The target is the T9SS type A sorting domain-containing protein of Arachidicoccus ginsenosidivorans.

Target sequence: MIQLKAISSIFSIKAYPNPAHDFVNLHLNGVSSPKGKVFIIDLSGKVIKTQVITATDTKIDMAGLATGVYLLKYADGVHDARFRIIKK

Starting nanobody, numbered sequentially along the chain: QVQLQESGGGLVQAGGSLRLSCAASGNTSGIYIMGWYRQAPGKERELVASIFRDGDTIYADSVKGRFTISRDNAKNTVYLQMNSLKPEDTAVYYCAAESTEGFREYVSSGGDYNYWGQGTQVTVSS

Folding the sequences together gives this model.
Amino acid sequence: MIQLKAISSIFSIKAYPNPAHDFVNLHLNGVSSPKGKVFIIDLSGKVIKTQVITATDTKIDMAGLATGVYLLKYADGVHDARFRIIKK
Amino acid sequence: QVQLQESGGGLVQAGGSLRLSCAASGNTSGIYIMGWYRQAPGKERELVASIFRDGDTIYADSVKGRFTISRDNAKNTVYLQMNSLKPEDTAVYYCAAESTEGFREYVSSGGDYNYWGQGTQVTVSS
């Protein structure tokens, strides 16, 4: 039996705008049906917000967050990424 | 600095169980996630399970239903309960932690965590 291995697309994530005012758009490349989570974490390490990611474009609501620096961590069990997001 | 110390590895027959522990010491105040990665000979290091400070968890598909990650915040310790072990689970298991201090913006499929343990060998025989 010949086992065929698919060559996966290059995975990448963009988070914008940064600085953010009311929201951050999360855009995923290289995956068509994402099944992951995004976490917003303050500098003390507290998880402020968790959101399930099932689309290649997701708007993440930042409107209730205080001005400051946050970590945005994406993970789906295969890929992960983190971003520094400045909330205005 | 954070130091991570793994324990609980060893040799076990297929179908058996092991529990790994990872104790964090040092300046642990900024740690928001801890987890386990594993590396088998000739393979890239891969996520096994991770747990956020709030208790939320992420598992690799290959271990779902068999492995459970948990934490004891008072001891700064995470545990990996590994049940129904298979020979393909044989690997060096590494504890890792990511802190809000010194982080880098990065997309990765092997983790780019700030801190890593030395690893503990898990061997599953048929």
């Amino acid at each position: 039996m010949i086992q065929l291995k698919a060559i996966s697309s290059i995975f990448s994530i963009k988070a914008y705008p940064n600085p953010a005012h009311d929201f951050v758009n999360l855009h995923l490349n290289g995956v068509s049906s994402p099944k992951g989570k995004v976490f917003i974490i303050d500098l003390s390490g507290k998880v402020i917000k968790t959101q399930v990611i099932t689309a290649t474009d997701t708007k993440i609501d930042m409107a209730g967050l205080a001005t400051g620096v946050y970590l945005l961590k994406y993970a789906d069990g295969v890929h992960d990424a983190r971003f520094r997001i400045i909330k205005k | 600095q954070v130091q991570l110390q793994e324990s609980g590895g060893g040799l076990v027959q297929a179908g058996g169980s092991l529990r790994l522990s990872c104790a964090a010491s040092g300046n642990t105040s900024g740690i928001y996630i801890m987890g386990w990665y594993r590396q088998a000979p000739g393979k890239e290091r891969e996520l096994v399970a991770s747990i956020f400070r709030d208790g939320d968890t992420i598992y690799a598909d290959s271990v779902k239903g068999r492995f459970t990650i948990s934490r004891d915040n008072a001891k700064n310790t995470v545990y990996l309960q590994m049940n129904s072990l298979k020979p393909e689970d044989t690997a060096v298991y590494y504890c890792a932690a990511e802190s809000t201090e010194g982080f880098r913006e990065y997309v990765s499929s092997g983790g780019d965590y700030n801190y890593w343990g030395q690893g503990t060998q898990v061997t599953v025989s048929s």

All structures described here, and all gains, losses and ties in binding, are computed rather than measured.

## Candidate 1

Glu98→Arg/Asp112→Pro alters two CDR3 residues of the binder. Glu98 forms salt bridges with target Lys73 and Arg82, and the Asp112 backbone hydrogen-bonds to that arginine. The predicted effect on binding is strongly detrimental, so the starting design remains the parent, the best design so far. No reliable complex emerges. An arginine facing two basic residues is probably repelled, although proline may also distort the loop.

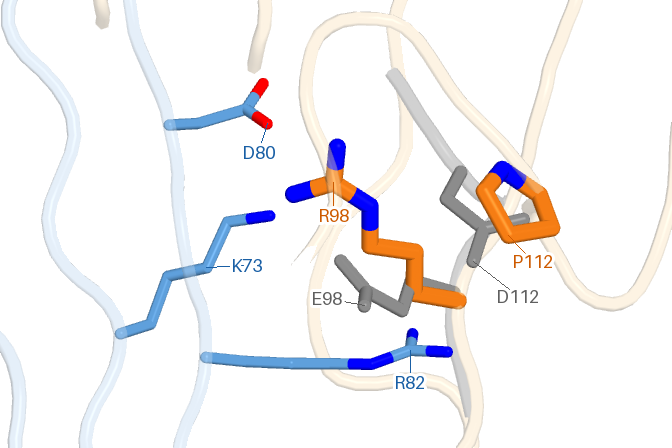
Glu98→Arg/Asp112→Pro laid onto the parent's pose, with old side chains gray, new ones orange, and target Lys73, Asp80 and Arg82 blue. Each close-up shows one of several predicted models, with close polar atoms joined by dashes; a bond that most other predictions lack is treated as absent in the text.

## Candidate 2

The edits are Phe52→Met/Arg53→Ser/Tyr106→His. Phe52 rests on target Phe39, Val47 and Lys73, Arg53 hydrogen-bonds to the target's Ser44 backbone, and Tyr106 grazes target Ala81 and Arg82. Carrying these edits, the binder is predicted to bind far better and becomes the parent.

Met52 trades target Lys73 for Ile41, Ser53 bonds to the target's Gly45 backbone, and His106 pairs backbone to backbone with target Arg82. Binder Glu105 gains a hydrogen bond to target Arg84, while Tyr37 loses one to target Asp80. Slimmer CDR2 side chains may let CDR3 settle along the target strand, but no edit can be credited alone.

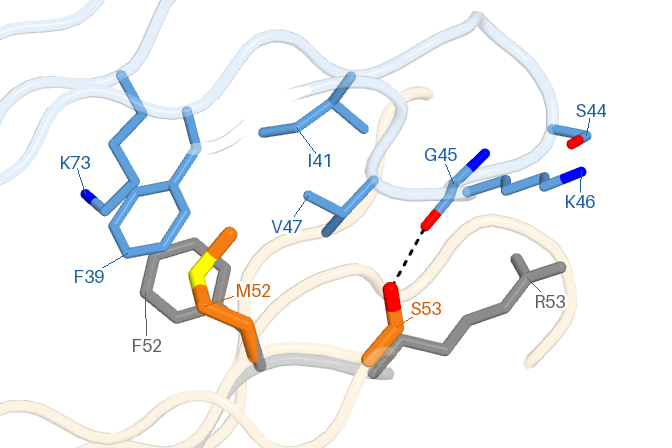
Phe52→Met/Arg53→Ser with target Phe39, Ile41, Ser44, Gly45, Val47 and Lys73.

## Candidate 3

Tyr32→Val/Arg104→Glu/Val107→Met spans CDR1 and CDR3. Tyr32 covers target Ile41, Gly45 and Leu71, Arg104 skims target Arg82, and Val107 sits against target Phe11, Ile13 and Ala81. This variant is expected to bind far less tightly than the parent. It cannot be placed with confidence, perhaps because shrinking one packed side chain and lengthening another spoils two hydrophobic patches.

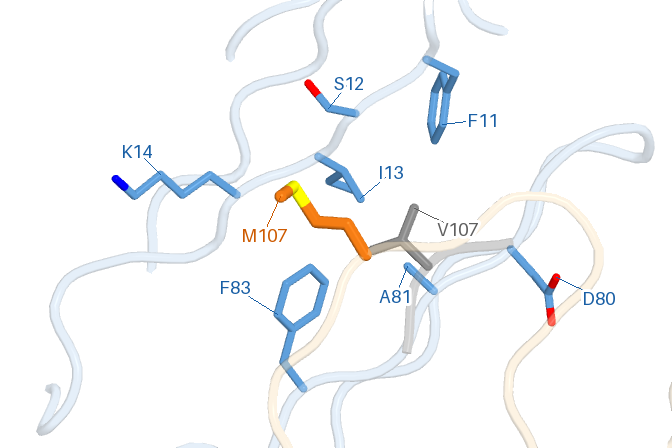
Val107→Met with target Phe11, Ile13, Ala81 and Phe83.

## Candidate 4

Arg104→Glu/Asn114→Asp replaces an arginine that only brushes target Arg82 and an asparagine with no lasting contact. The computed affinity comes out ahead of the parent's, and both edits are kept. Glu104 hydrogen-bonds through its backbone to target Arg82, which also gains a salt bridge with Asp114 and a hydrogen bond with binder Tyr32. A more acidic CDR3 plausibly suits this basic surface.

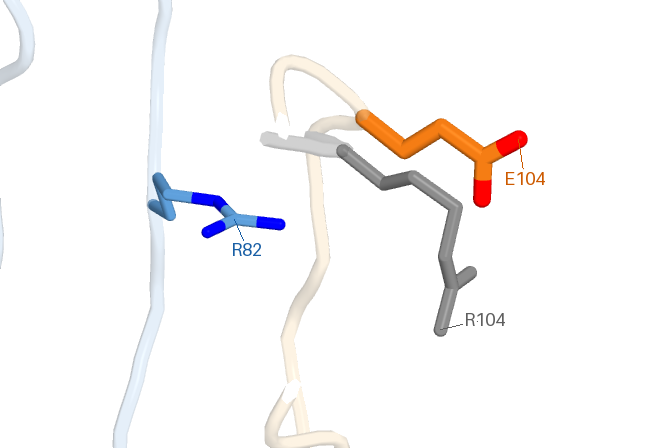
Arg104→Glu beside target Arg82.

## Candidate 5

The edits are Ile33→Gln/Glu101→Asp/His106→Tyr/Asp112→Asn. Ile33 and Asp112 lightly touch target Lys73 and Asp80, respectively, His106 hydrogen-bonds to both of those target residues, and Glu101 has no steady partner. The modelled effect on binding is favorable, and all four edits pass into the parent.

Gln33 and the restored Tyr106 both hydrogen-bond to target Lys73, and the tyrosine lies along target Asp80, Ala81 and Arg82. Asp101 and Asn112 make no stable contact. The added bond from Gln33 is a plausible, though unisolated, source of the gain.

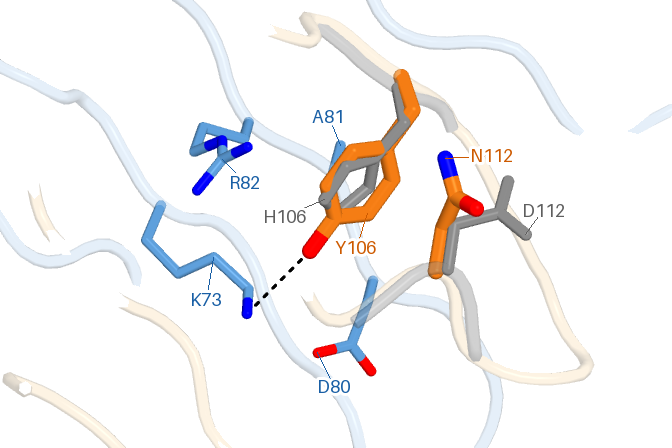
His106→Tyr/Asp112→Asn with target Lys73, Asp80, Ala81 and Arg82.

## Candidate 6

Ser29→His/Ser53→Tyr/Asp54→Trp/Thr57→Tyr introduces four rings. Ser29 grazes target Ser44, Asp54 leans on target Val47, and Ser53 and Thr57 hydrogen-bond to target Gly45 and Lys37, respectively. With these edits, predicted binding is severely impaired relative to the parent. Trp54 spreads over target Phe39, Ile41 and Val47, but the other three disengage and binder Met52 leaves target Val47. The added bulk probably unseats CDR2.

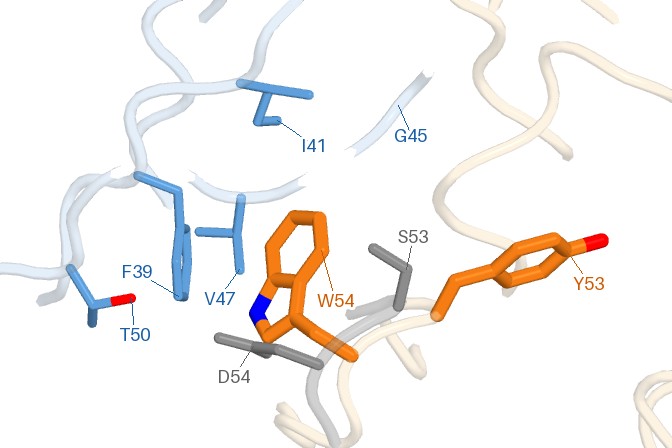
Asp54→Trp/Ser53→Tyr with target Phe39, Ile41, Gly45 and Val47.

## Candidate 7

Ser29→Gln/Tyr106→Trp changes the serine bordering target Ser44 and the tyrosine bonded to target Lys73. The variant is predicted to bind about as tightly as the parent, which is retained. Gln29 stays peripheral. Trp106 loses the hydrogen bond to the lysine but preserves the packing and the backbone pairing with target Arg82, suggesting that the hydroxyl is dispensable.

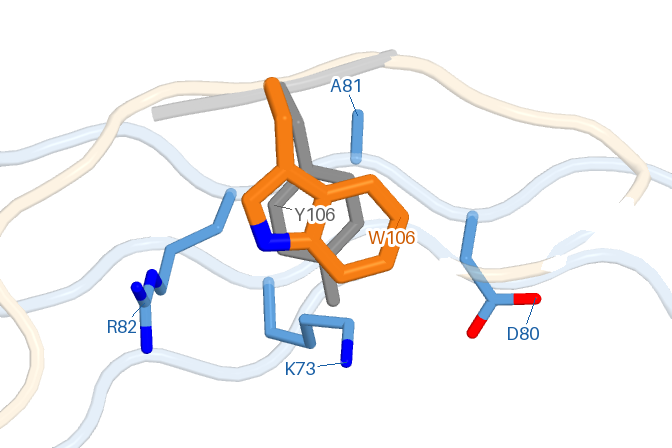
Tyr106→Trp with target Lys73, Asp80, Ala81 and Arg82.

## Candidate 8

Ser29→Arg/Ser53→Thr replaces one serine that skims target Ser44 and another that bonds to the target's Gly45 backbone. The computed affinity comes out about even with the parent's, and neither edit is adopted. Both contacts persist, presumably because position 29 lies at the rim and threonine still offers a hydroxyl on a small side chain.

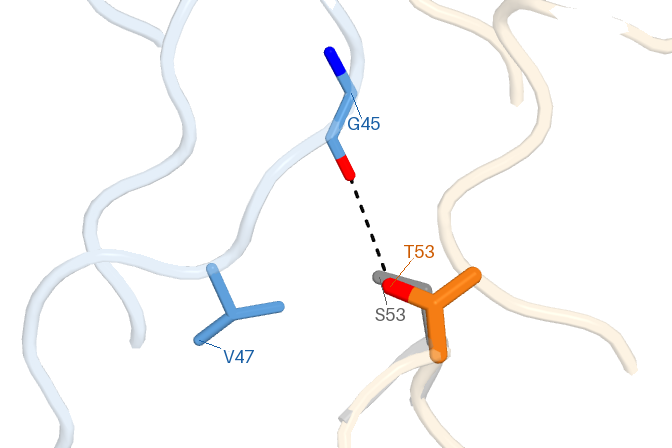
Ser53→Thr with target Gly45 and Val47.

## Candidate 9

The edits are Tyr32→Met/Thr100→Gln. Tyr32 covers target Ile41, Gly45 and Leu71 and bonds to target Arg82, while Thr100 rests against target Leu43 and bonds to its backbone. The predicted effect on binding is highly unfavorable, and no dependable pose is found. Methionine lacks tyrosine's ring and hydroxyl, and glutamine may be too long to reproduce threonine's bond.

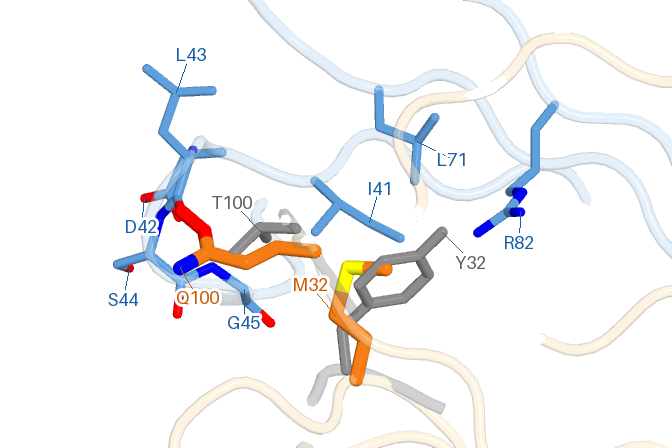
Thr100→Gln/Tyr32→Met with target Ile41, Leu43, Gly45, Leu71 and Arg82.

## Candidate 10

Asp54→Val/Ile58→Leu/Phe103→Glu/Tyr106→Lys spans CDR2 and CDR3. On the target, Val47 meets the aspartate, Phe39 and Ala75 the isoleucine, Arg84 the phenylalanine, and Lys73 and Asp80 through Arg82 the tyrosine. So edited, the binder is modelled as much weaker than the parent.

Val54 keeps its contact, Leu58 shifts to target Gly77, and Glu103 releases target Arg84. Lys106 retains the backbone pairing but brings a positive charge near target Arg82. Repulsion and lost aromatic packing probably both contribute.

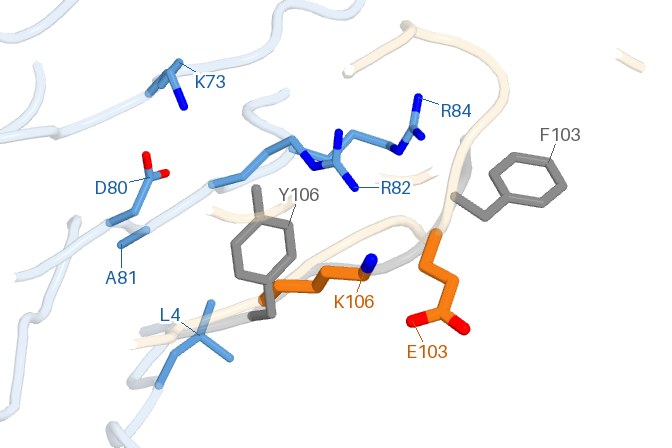
Tyr106→Lys/Phe103→Glu with target Lys73, Asp80, Arg82 and Arg84.

## Candidate 11

The edits are Met52→Leu/Ser53→Ile/Ile58→Phe/Glu105→Tyr. Met52 and Ile58 share target Phe39, Ser53 bonds to target Gly45, and Glu105 lies against target Phe83 and Arg84, bonding to the latter's backbone. The variant is expected to bind much less tightly than the parent. Its placement is uncertain, so contacts cannot explain the loss, though a missing hydroxyl and crowding in CDR2 are possible causes.

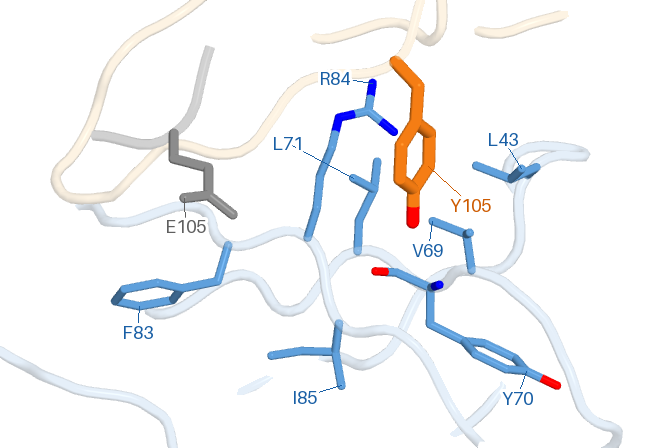
Glu105→Tyr laid onto the parent's pose, with target Val69, Leu71, Phe83 and Arg84.

## Candidate 12

Ile58→Leu/Thr100→Trp replaces the isoleucine on target Phe39 and Ala75 and the threonine bonded to target Leu43. The predicted affinity falls far behind the parent's. Trp100 reaches across target Ile41, Leu43, Val69 and Leu71 and bonds to the target's Asp42 backbone instead. Meanwhile, Leu58 leaves target Phe39, and binder Thr57 loses its bond to target Lys37. The indole's broad contact may come at the cost of fit elsewhere.

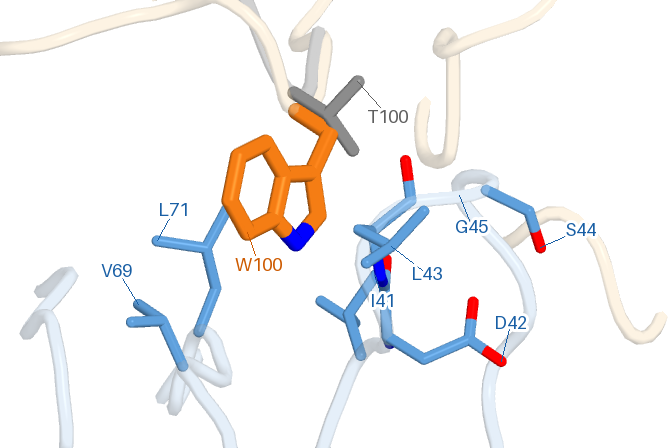
Thr100→Trp with target Ile41, Asp42, Leu43, Val69 and Leu71.

## Candidate 13

Gln33→Leu/Ser53→Arg/Ile58→Leu alters residues that respectively bond to target Lys73, bond to target Gly45, and touch target Phe39 and Ala75. The computed effect on binding is detrimental. Arg53 bonds to the target backbone at both Ser44 and Gly45, but Leu33 cannot hydrogen-bond to the lysine, and Leu58 slides from target Phe39 toward Asp76 and Gly77. These losses appear to outweigh the added bond.

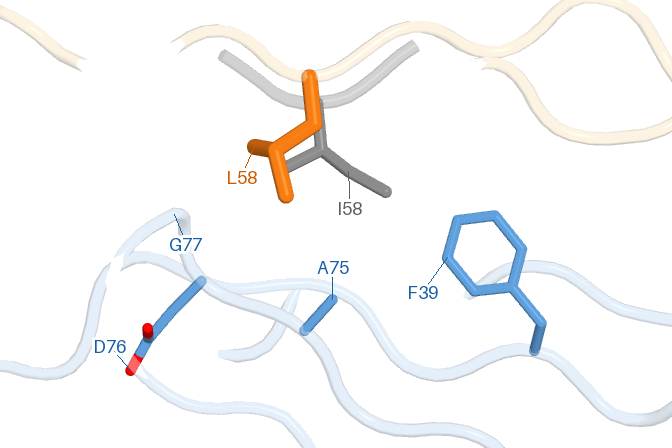
Ile58→Leu with target Phe39, Ala75, Asp76 and Gly77.

## Candidate 14

The edits are Met52→Val/Ser108→Leu/Ser109→His/Tyr113→Asn. Met52 contacts target Phe39 and Val47, Ser108 and Tyr113 hydrogen-bond to target Asp80, and Ser109 brushes target Val78 and His79. Carrying these edits, the binder is predicted to be greatly impaired against the parent. Val52 reaches only target Phe39, and His109 loses contact. Target Asp80 loses its bonds to binder positions 37, 108 and 113, which likely loosens that end of the interface.

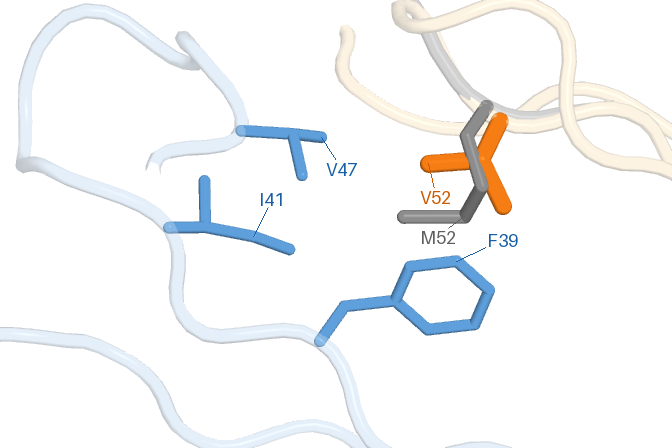
Met52→Val with target Phe39, Ile41 and Val47.

## Candidate 15

Tyr32→Trp/Ser99→Glu/Thr100→Val/Tyr106→Gln changes both tyrosines that bond to target Arg82, a serine that grazes it, and the threonine bonded to target Leu43. This variant is modelled to bind far less tightly than the parent. No credible complex results. Valine lacks threonine's hydroxyl, glutamine lacks a ring, and tryptophan may overfill its site, but these explanations cannot be separated.

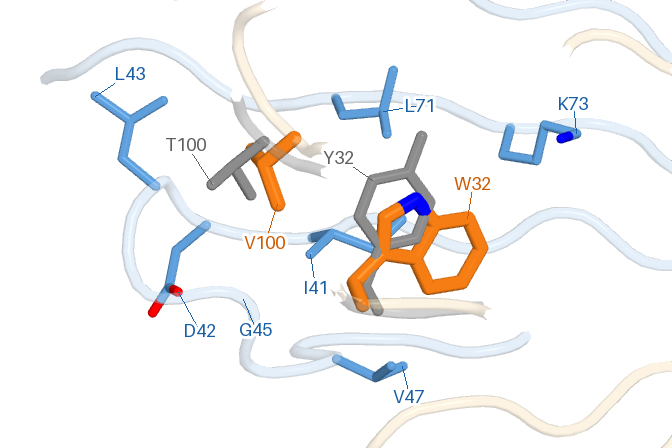
Tyr32→Trp/Thr100→Val with target Ile41, Leu43, Gly45 and Leu71.

## Candidate 16

Met52→Leu/Ser109→Pro replaces the methionine on target Phe39 and Val47 and the serine bordering target Val78 and His79. The computed affinity comes out behind the parent's. The contacts are unchanged and do not explain the decline, which could reflect leucine's branching or proline's rigidity.

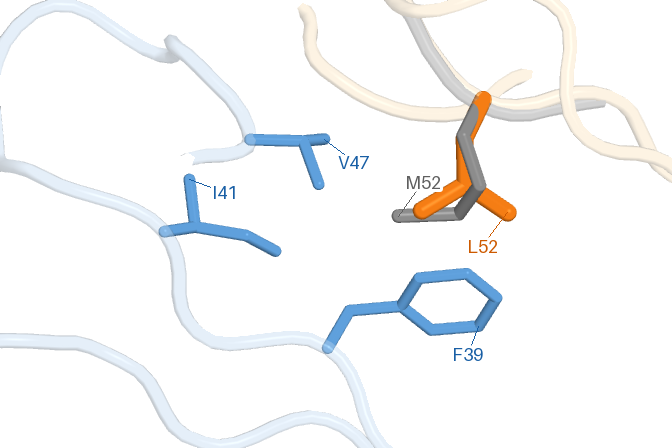
Met52→Leu with target Phe39, Ile41 and Val47.

## Candidate 17

Gln33→Phe/Asp56→Arg changes the glutamine bonded to target Lys73 and the aspartate salt-bridged to target Lys37. The predicted effect on binding is sharply negative. Phe33 merely rests against target Lys73, while Arg56 keeps contact with target Phe39 and bonds to target Thr50. Depriving both lysines of a polar partner is the likely cost.

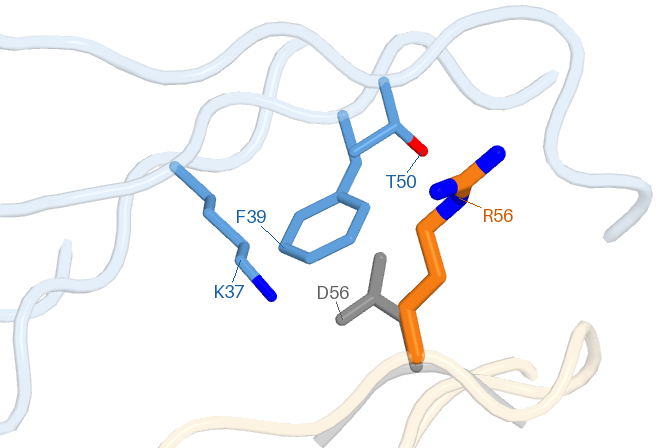
Asp56→Arg with target Lys37, Phe39 and Thr50.

## Candidate 18

The edits are Gly30→Leu/Glu105→Asp/Val107→His/Ser109→Leu. Gly30 grazes target Gly45, and Ser109 target Val78 and His79. Glu105 lies on target Phe83 and Arg84, and Val107 on target Phe11, Ile13 and Ala81. With these edits, expected binding is far poorer than the parent's.

Leu30 meets target Ser44, and Leu109 has no steady partner. Asp105 keeps the bond to the target's Arg84 backbone but loses the packing, and His107 abandons its patch for target Phe83. Reduced nonpolar contact along CDR3 probably contributes.

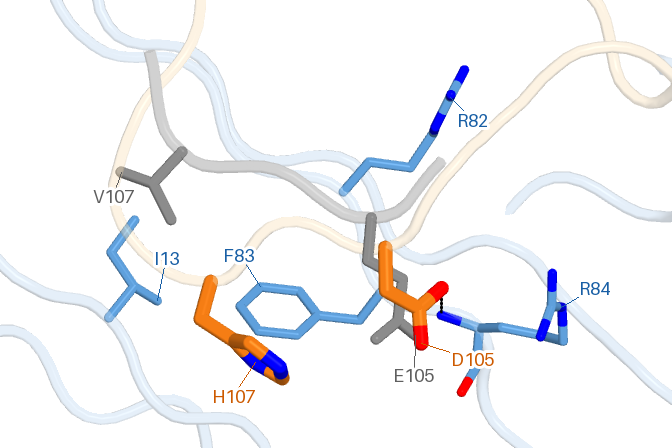
Val107→His/Glu105→Asp, with the parent laid onto the new pose, beside target Ile13, Arg82, Phe83 and Arg84.

## What the predictions favor

Candidate 5 is the best design overall, with a confidently modelled interface and far better predicted binding than the start. Its net edits are Ile33→Gln/Phe52→Met/Arg53→Ser/Glu101→Asp/Arg104→Glu/Asp112→Asn/Asn114→Asp.

Final sequence: QVQLQESGGGLVQAGGSLRLSCAASGNTSGIYQMGWYRQAPGKERELVASIMSDGDTIYADSVKGRFTISRDNAKNTVYLQMNSLKPEDTAVYYCAAESTDGFEEYVSSGGNYDYWGQGTQVTVSS

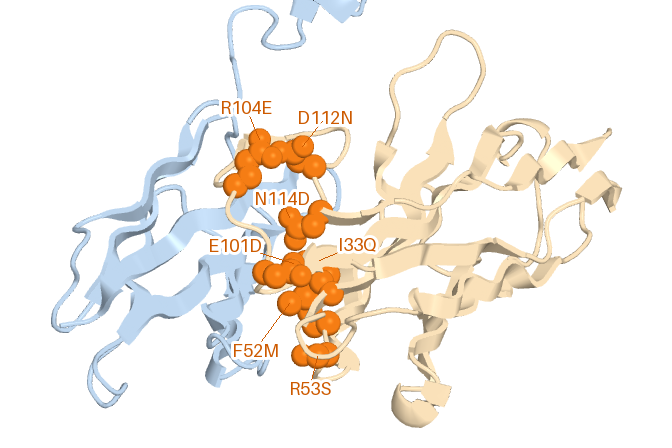
The final complex, with the target pale blue, the binder pale orange, and side chains that differ from the start as orange spheres.

The predictions favor a CDR3 that hydrogen-bonds along the target strand from Asp80 to Arg84, supported by binder Phe103, Glu105, a ring at 106 and a compact hydrophobic residue at 107. The target's basic residues call for acidic or polar partners: binder Glu98 and Asp114 for Arg82, Glu98 and Gln33 for Lys73, and Asp56 for Lys37. Binder Tyr37 and Tyr113 hold target Asp80.

The target's hydrophobic face, comprising Phe39, Ile41, Val47 and Leu71, is best matched by binder Tyr32, Met52 and Ile58. Small hydroxyl side chains at binder positions 53 and 100 suit the backbone of the adjoining target loop.

Because the edits come in groups, these preferences remain inferences. Taken together, the predictions argue against replacing the partners of the target's basic residues with positive charges, removing the rings at binder positions 32 and 106, and putting bulky aromatics at 53 or 100, even where a larger side chain touches more of the target.